# Reading a Minibinder Interface on FliW

The surface covered by this binder on the flagellar assembly factor FliW is made of strands, a short helical stretch and the surrounding loops. The binder is a helical miniprotein of 91 residues.

Target sequence: MVTIDAPTSTTLPVAHFAEGLVGFPDAHDYALFGGEGGVFEMLPTDDAGPGFVVAAAAVFFPGYHPVLDDATAQRLGLDDAGDALVLTIVTVGADVSVAHANLLAPVVVNTRTGRAEQVVLSGQDFPLRTPLGAN

Starting binder: SERVIVPLTQEEFKVAVAQMREEGDLDFAEMVERQKAAQGEPEIIKVDLTKKEGKRLRRYLEEGQRKYRRQLIKKMQAYTRGDITEEEENQ

Backbone model:
């Protein structure tokens, strides 16, 4: 990883996904924009996939405490829990008044290095579609 | 020139055409709407275009989707602040 310069006005450090996101294996690098209110736009740096809206779990789901296995923490270089930014991908259903977050497969970003992974937590009984603002 | 088929869901088509109209590309919007009308109500709308037109349509779709994402972000940010409800966003 090249040393990450802090964004000056419009971007956060590039998040690097070695294997992409589930369903989007060809897009490896995403820029994060925004962050106000815990909400980001996550856009691939090339044309290899779509953009996403992501919600910071610490802001929207303060009781959400996913457990990463040791192998995942090692791949991400997470020596300290304080380095991890946990993001959830947000979708809307046919009723656009209700947005849902995917707590089953969060995106975890090492904020120091930009290493990132979408982690499927199938053994921890988290929902795929959680309304925003729910516990 | 070379022809392509651009498959779109109903929602993708709506977003792309709305963006075309907003930018004043009315002839293009009308042309693709005529093609949709000829297909009934399929799950996937197939738009037959030149390669250049296909690229143009994809750009409108991307811009429309970006606008939608930004609107969703504003709504979520307002919701986390407690400033508005979901209904107020439509006004």
């Amino acid at each position: 990883m090249v040393t990450i310069d802090a964004p000056t006005s419009t971007t956060l450090p590039v998040a690097h996904f070695a294997e992409g996101l589930v369903g989007f294996p060809d897009a490896h690098d995403y820029a994060l924009f925004g962050g106000e209110g815990g909400v980001f736009e996550m856009l691939p740096t090339d044309d290899a996939g779509p953009g996403f809206v992501v919600a910071a779990a610490a802001v929207f789901f303060p009781g959400y405490h996913p457990v990463l296995d040791d192998a995942t923490a090692q791949r991400l270089g997470l020596d300290d829990a304080g380095d991890a930014l946990v993001l959830t991908i947000v979708t809307v259903g046919a009723d656009v008044s209700v947005a849902h977050a995917n707590l089953l497969a969060p995106v975890v970003v090492n904020t120091r290095t930009g290493r990132a992974e979408q982690v499927v937590l199938s053994g921890q009984d988290f929902p795929l579609r959680t309304p925003l603002g729910a516990n | 020139s070379e022809r392509v088929i651009v498959p779109l869901t109903q929602e993708e088509f709506k977003v792309a055409v709305a963006q075309m109209r907003e930018e004043g590309d009315l002839d293009f919007a009308e042309m693709v709407e005529r093609q949709k009308a000829a297909q009934g109500e399929p799950e996937i709308i197939k738009v037959d275009l030149t390669k250049k037109e296909g690229k143009r349509l994809r750009r409108y779709l991307e811009e429309g989707q970006r606008k939608y994402r930004r609107q969703l972000i504003k709504k979520m940010q307002a919701y986390t602040r407690g400033d508005i409800t979901e209904e107020e966003e439509n006004q």

All structures and outcomes here are computed rather than measured, with each mutation's effect inferred from a prediction of the interface. Every step mutates the working design, the best binder so far, and is compared with it.

## Step 1

Problem: What does R69A/Q77H, in helix 3, do?

Solution: The variant ranks lower. Arg69 originally forms a salt bridge with target Glu41 and lies against Gly51, Phe52 and Val53, while binder Gln77 hydrogen-bonds to the backbone of target Glu36. The variant cannot be placed reliably, and either mutation could be responsible.

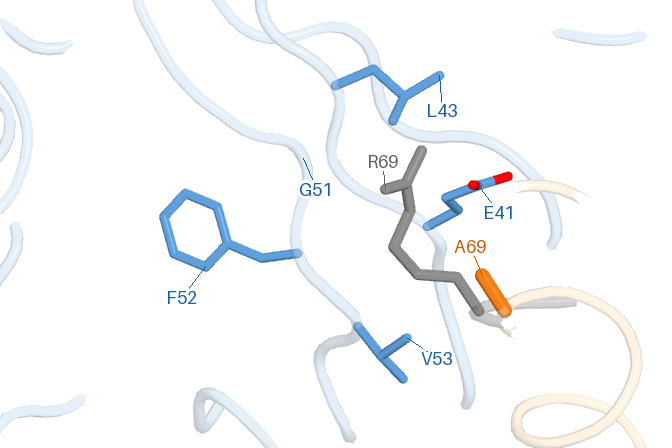
R69A, with the old side chain gray, the new one orange, and target residues including Glu41 and Val53 blue. These views use one predicted model apiece and draw its polar contacts as dashes; the text follows the consensus of the predictions, so the two can differ.

## Step 2

Problem: How does E86A, in helix 4, fare?

Solution: The predicted effect is positive, and Ala86 is kept. Glu86 rests on target Ser97, whereas alanine only grazes target Leu132. Removing a charge near a hydrophobic residue may matter more than that faint contact.

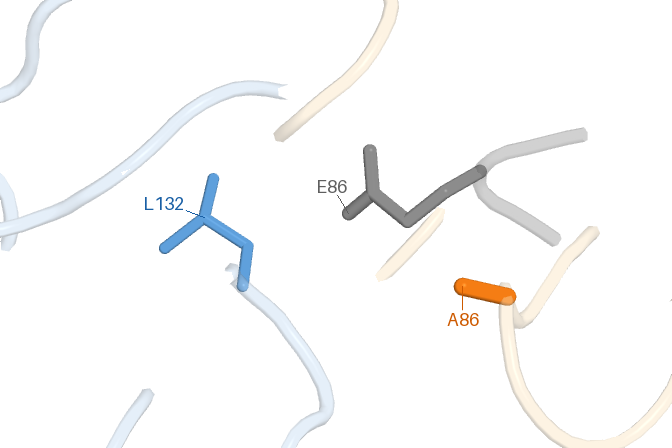
E86A beside target Leu132.

## Step 3

Problem: What follows from K14L/R69Q, in helices 1 and 3?

Solution: It ranks far lower, with no dependable binding pose. Lys14 has no steady contact to lose, so suspicion falls on position 69, where neutral glutamine cannot reproduce the salt bridge to target Glu41.

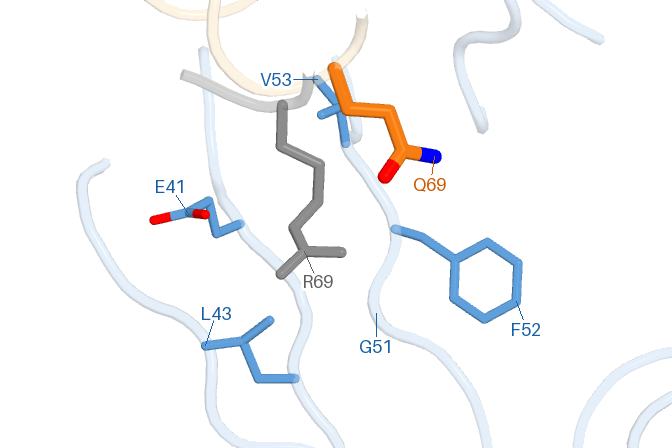
R69Q near target Glu41, Phe52 and Val53.

## Step 4

Problem: Where does E11R/Y68T/L72E/E89L, spanning three helices, rank?

Solution: Higher, and all four mutations carry forward. In helix 4, Leu89 reaches target Leu132, where glutamate had no steady partner, and binder Asn90 gains a hydrogen bond to that residue's backbone. Arg11 touches target Ala94 as well as Gly93.

Meanwhile, Thr68 loses tyrosine's faint contacts, and Glu72 keeps target Val92 but gives up Val53 and Val90. The gains plausibly outweigh these losses, though no mutation is isolated.

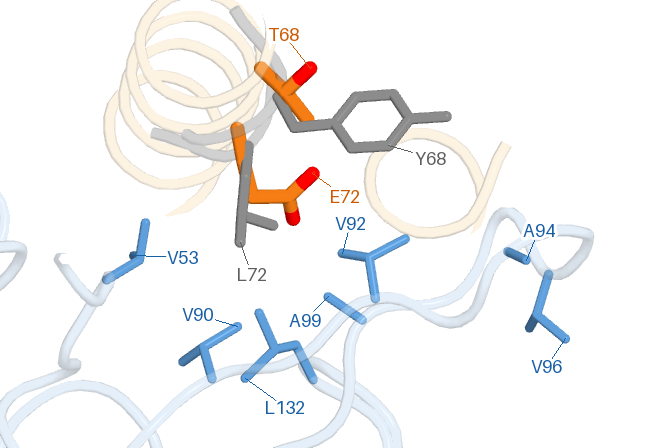
L72E and Y68T with target Val53, Val90, Val92 and Ala94.

## Step 5

Problem: What is the effect of R11V/R69D/I73Y/N90Q?

Solution: The predicted effect is strongly negative, and the pose is uncertain. Asp69 would bring a like charge toward target Glu41, and Tyr73 may crowd the space isoleucine fills against target Val39, Glu41 and Val53. The other two mutations may also contribute.

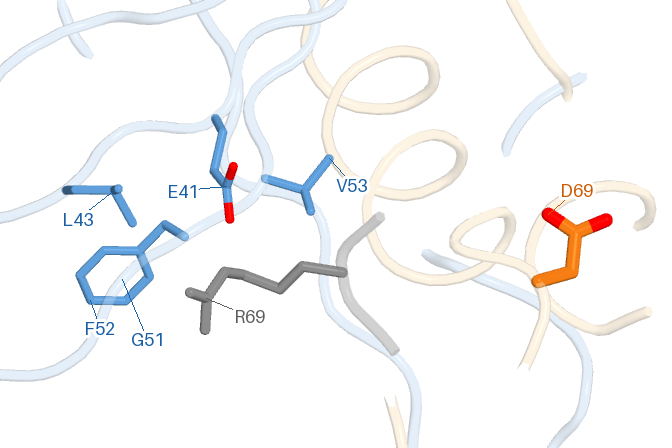
R69D with target Glu41, Leu43 and Val53.

## Step 6

Problem: How does R69Y compare on its own?

Solution: It ranks far lower, and no reliable complex emerges. This single mutation shows that Arg69 matters to the prediction. Tyrosine offers packing surface, but apparently cannot replace a flexible chain that carries a positive charge to target Glu41.

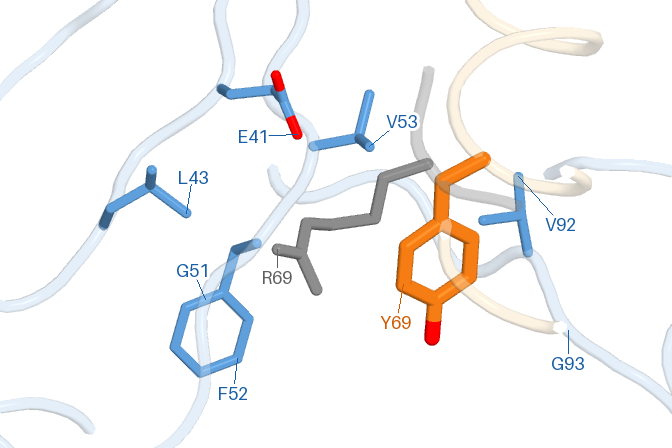
R69Y among target Glu41, Phe52, Val53 and Val92.

## Step 7

Problem: What happens with R11M, in helix 1?

Solution: The ranking is about the same, so Arg11 stays. Methionine covers target Gly93 and Ala94 just as arginine does, and binder Lys14 gains a salt bridge to target Asp95. A positive charge at position 11 seems dispensable.

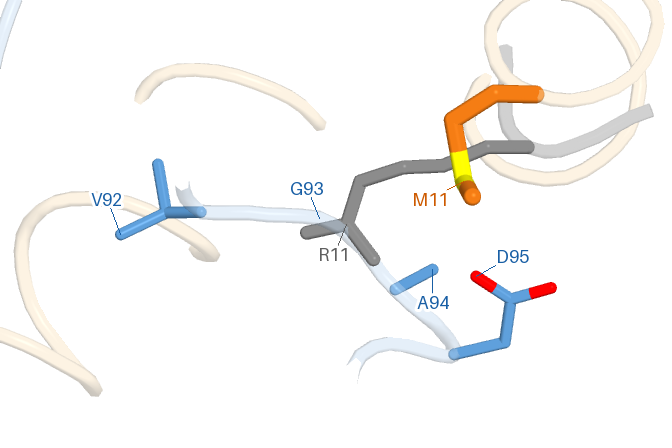
R11M along target residues Val92 to Asp95.

## Step 8

Problem: How does the helix 3 pair R70K/Y79N perform?

Solution: It ranks far lower, without a trustworthy pose. In the working design, Arg70 pairs with target Glu41, and Tyr79 lies against target Phe60 and Gly133. Lysine preserves the charge while asparagine removes the ring, so lost aromatic packing is a plausible but unproven cause.

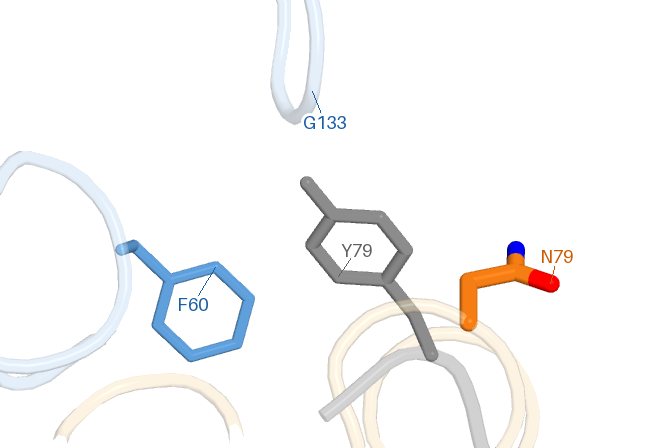
Y79N beside target Phe60 and Gly133.

## Step 9

Problem: What does the charge reversal R69E do?

Solution: Its predicted effect is negative. The binder adopts a different pose, in which Glu69 touches target Leu104 and hydrogen-bonds to Ser122. Losing the attraction to target Glu41 probably disfavors the original arrangement.

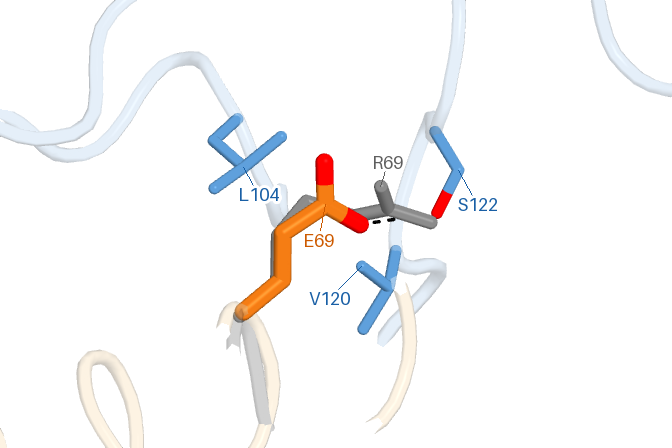
R69E with target Leu104, Val120 and Ser122.

## Step 10

Problem: Where does R11M/R69G/Q77S/Y79R land?

Solution: It ranks lower. The pose changes again, and Arg79 now supplies the salt bridge to target Glu41. Gly69 and Ser77 only brush the target, and Met11 has no steady contact. Pairing with that glutamate seems insufficient without the surrounding fit.

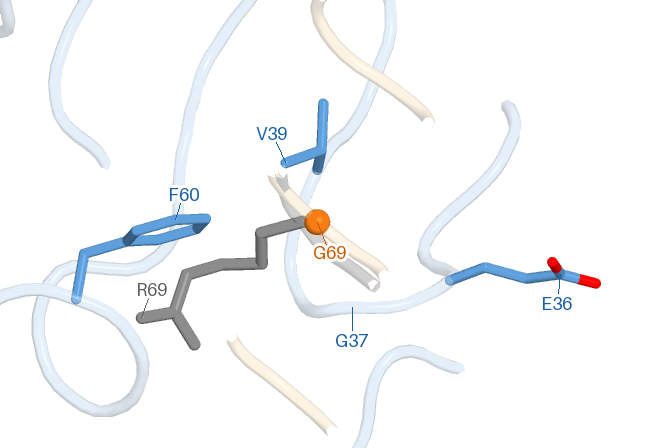
R69G near target Glu36, Gly37, Val39 and Phe60.

## Step 11

Problem: What comes of R11D/T80S, in helices 1 and 3?

Solution: The predicted effect is roughly neutral, and neither mutation is kept. Ser80 loses threonine's packing against target Val59 and Phe60 but retains the hydrogen bond to the Gly37 backbone, suggesting that the hydroxyl matters more than the methyl. Asp11 makes only glancing contact, while binder Lys14 again pairs with target Asp95.

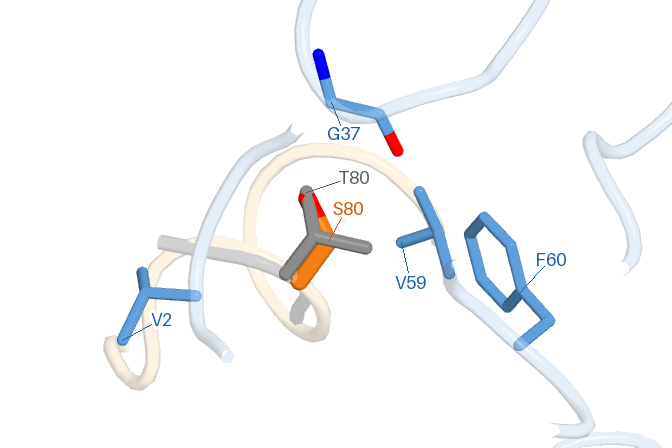
T80S with target Gly37, Val59 and Phe60.

## Step 12

Problem: How does E62K/T68L, in helix 3, compare?

Solution: It ranks higher and becomes the working design. Neither old residue has a steady target contact. Lys62 now forms a salt bridge with target Asp47, and Leu68 settles against target Gly93 and Ala94. Complementary charge, added nonpolar packing or both could explain the gain.

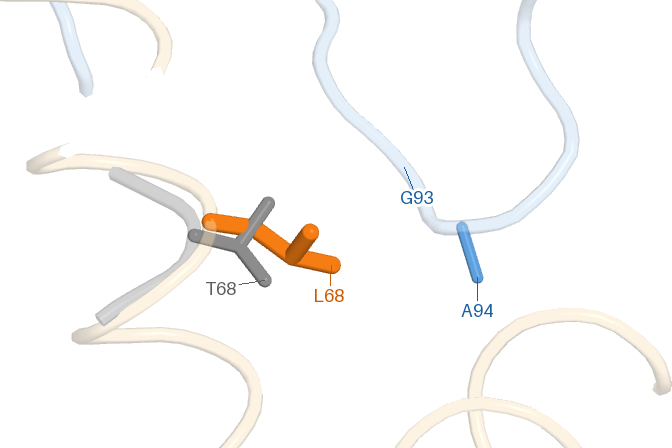
T68L beside target Gly93 and Ala94.

## Step 13

Problem: What is predicted for I73E/Y79L, further along that helix?

Solution: A large negative effect, with no convincing placement of the binder. Glu73 would put an acid beside target Glu41 and two valines, where isoleucine packs. Leu79 would remove the aromatic partner of target Phe60. The two effects cannot be separated.

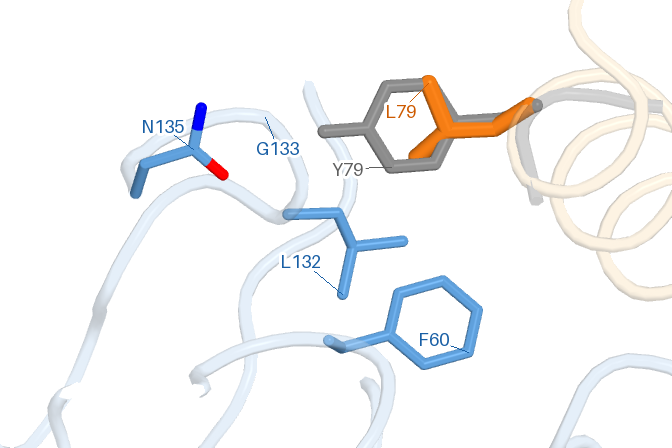
Y79L near target Phe60, Leu132 and Gly133.

## Step 14

Problem: How does R11D/E72L fare?

Solution: The variant ranks higher, and both mutations are kept. Glu72 touches target Val92 and Ala99, whereas the restored leucine nestles among target Val53, Val90 and Val92. Binder Met76 also regains target Val90, and Asp11 rests on target Gly93.

Since changes at position 11 make little difference in steps 7 and 11, leucine's match to the valines is the likelier cause. The successful group in step 4 may thus have carried an unfavorable mutation.

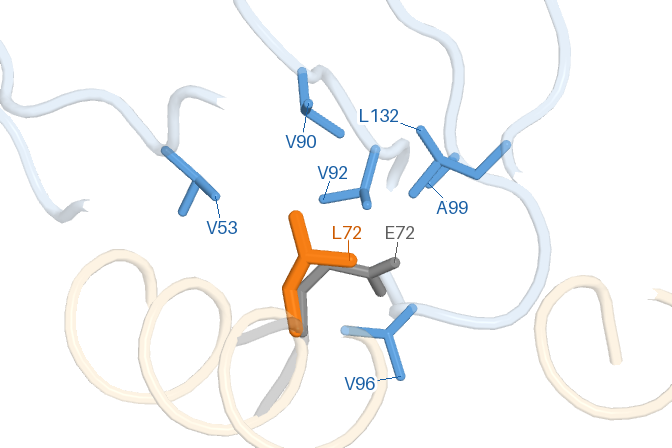
E72L among target Val53, Val90 and Val92.

## Step 15

Problem: What does K75Q/T80Y, late in helix 3, do?

Solution: The predicted effect is negative. Gln75 loses lysine's hydrogen bond to the backbone of target Val96. Tyr80 still touches target Gly37 and Val59, but lacks threonine's hydrogen bond and its contact with target Phe60. Helix 1 also loses packing, so the cost may be spread across several sites.

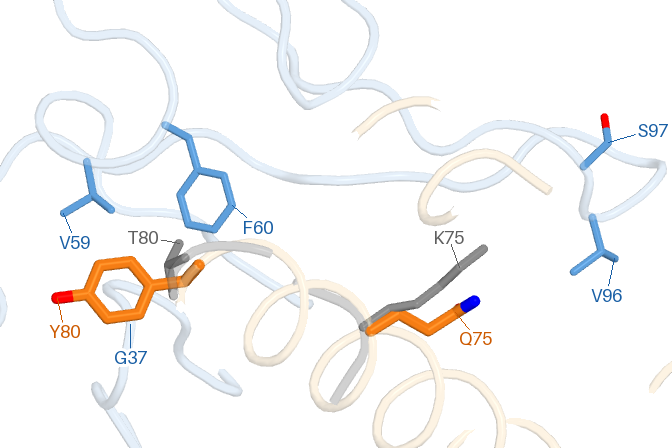
T80Y and K75Q with target Gly37, Val59, Phe60 and Val96.

## Step 16

Problem: Where does K62E/I73L/L89D/N90L, in helices 3 and 4, rank?

Solution: Far lower. Glu62 loses the salt bridge to target Asp47, and Asp89 and Leu90 both let go of target Leu132. Leu73 keeps target Val39 but trades Glu41 and Val53 for Phe40, while binder Met76 and Gln77 lose contacts too. These losses probably add up.

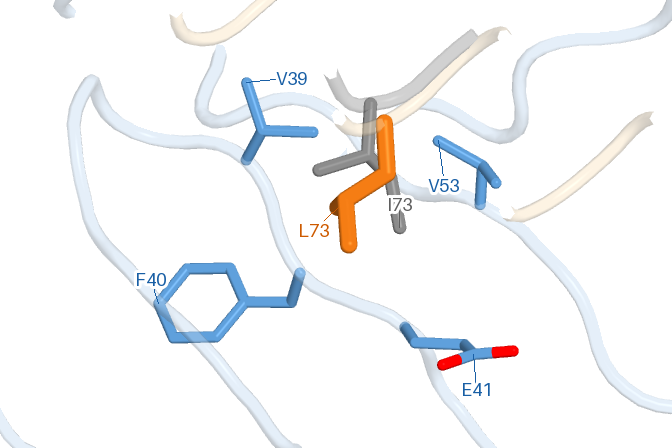
I73L with target Val39, Phe40, Glu41 and Val53.

## Step 17

Problem: What follows from the aromatic pair K62F/I73Y?

Solution: The predicted effect is strongly negative. Phe62 cannot form the salt bridge to target Asp47, and Tyr73 reaches target Phe40 instead of Val53. Binder Gln77 and Thr80 lose their hydrogen bonds to the target backbone, hinting that the larger ring displaces the helix, although the lost charge may matter as much.

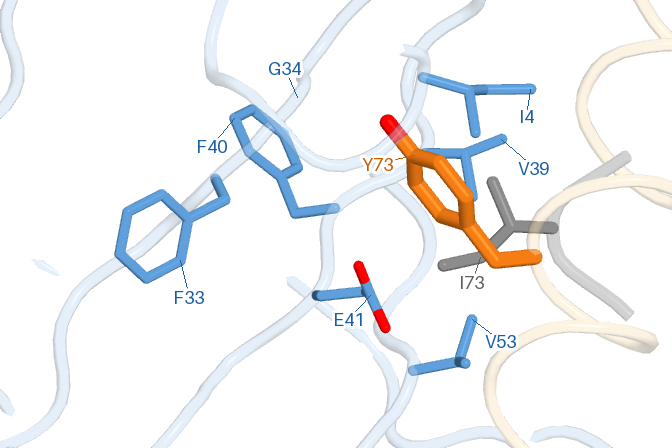
I73Y near target Val39, Phe40, Glu41 and Val53.

## The resulting design

The best design is the one from step 14, which ranks far higher than the start and has a confidently predicted interface. Its net mutations are E11D/E62K/Y68L/E86A/E89L.

Final binder: SERVIVPLTQDEFKVAVAQMREEGDLDFAEMVERQKAAQGEPEIIKVDLTKKEGKRLRRYLKEGQRKLRRQLIKKMQAYTRGDITAEELNQ

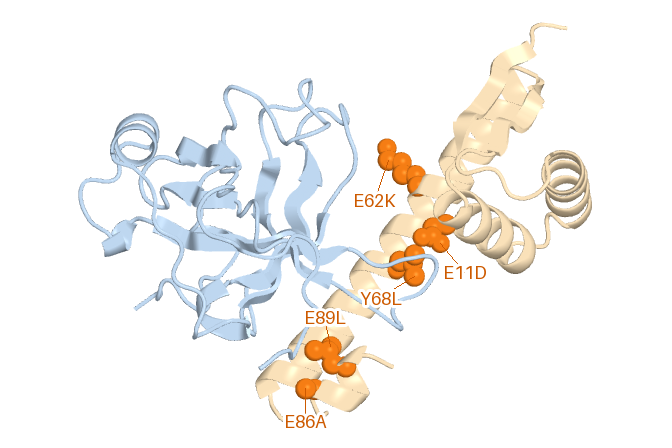
The final complex, with the target pale blue, the binder pale orange, and side chains that differ from the start as orange spheres.

## What FliW wants from a binder

The predictions favor an interface carried by helix 3, with Arg69 paired to target Glu41. Every variant replacing that arginine ranks lower. Beside it, nonpolar Leu72, Ile73 and Met76 cover the target's strand valines, and Tyr79 meets target Phe60.

Around this core, where most evidence comes from combined mutations, the predictions favor a positive residue at 62 facing target Asp47, leucines at 68 and 89, and alanine at 86. Lys75, Gln77 and a small hydroxyl-bearing residue at 80 supply hydrogen bonds to the target's loop backbones. Position 11 tolerates varied side chains.

The predictions argue against acids at binder positions 62, 69, 73, 86 and 89, and probably 72. They also disfavor variants that put a bulky ring at 73 or 80, or remove the one at 79.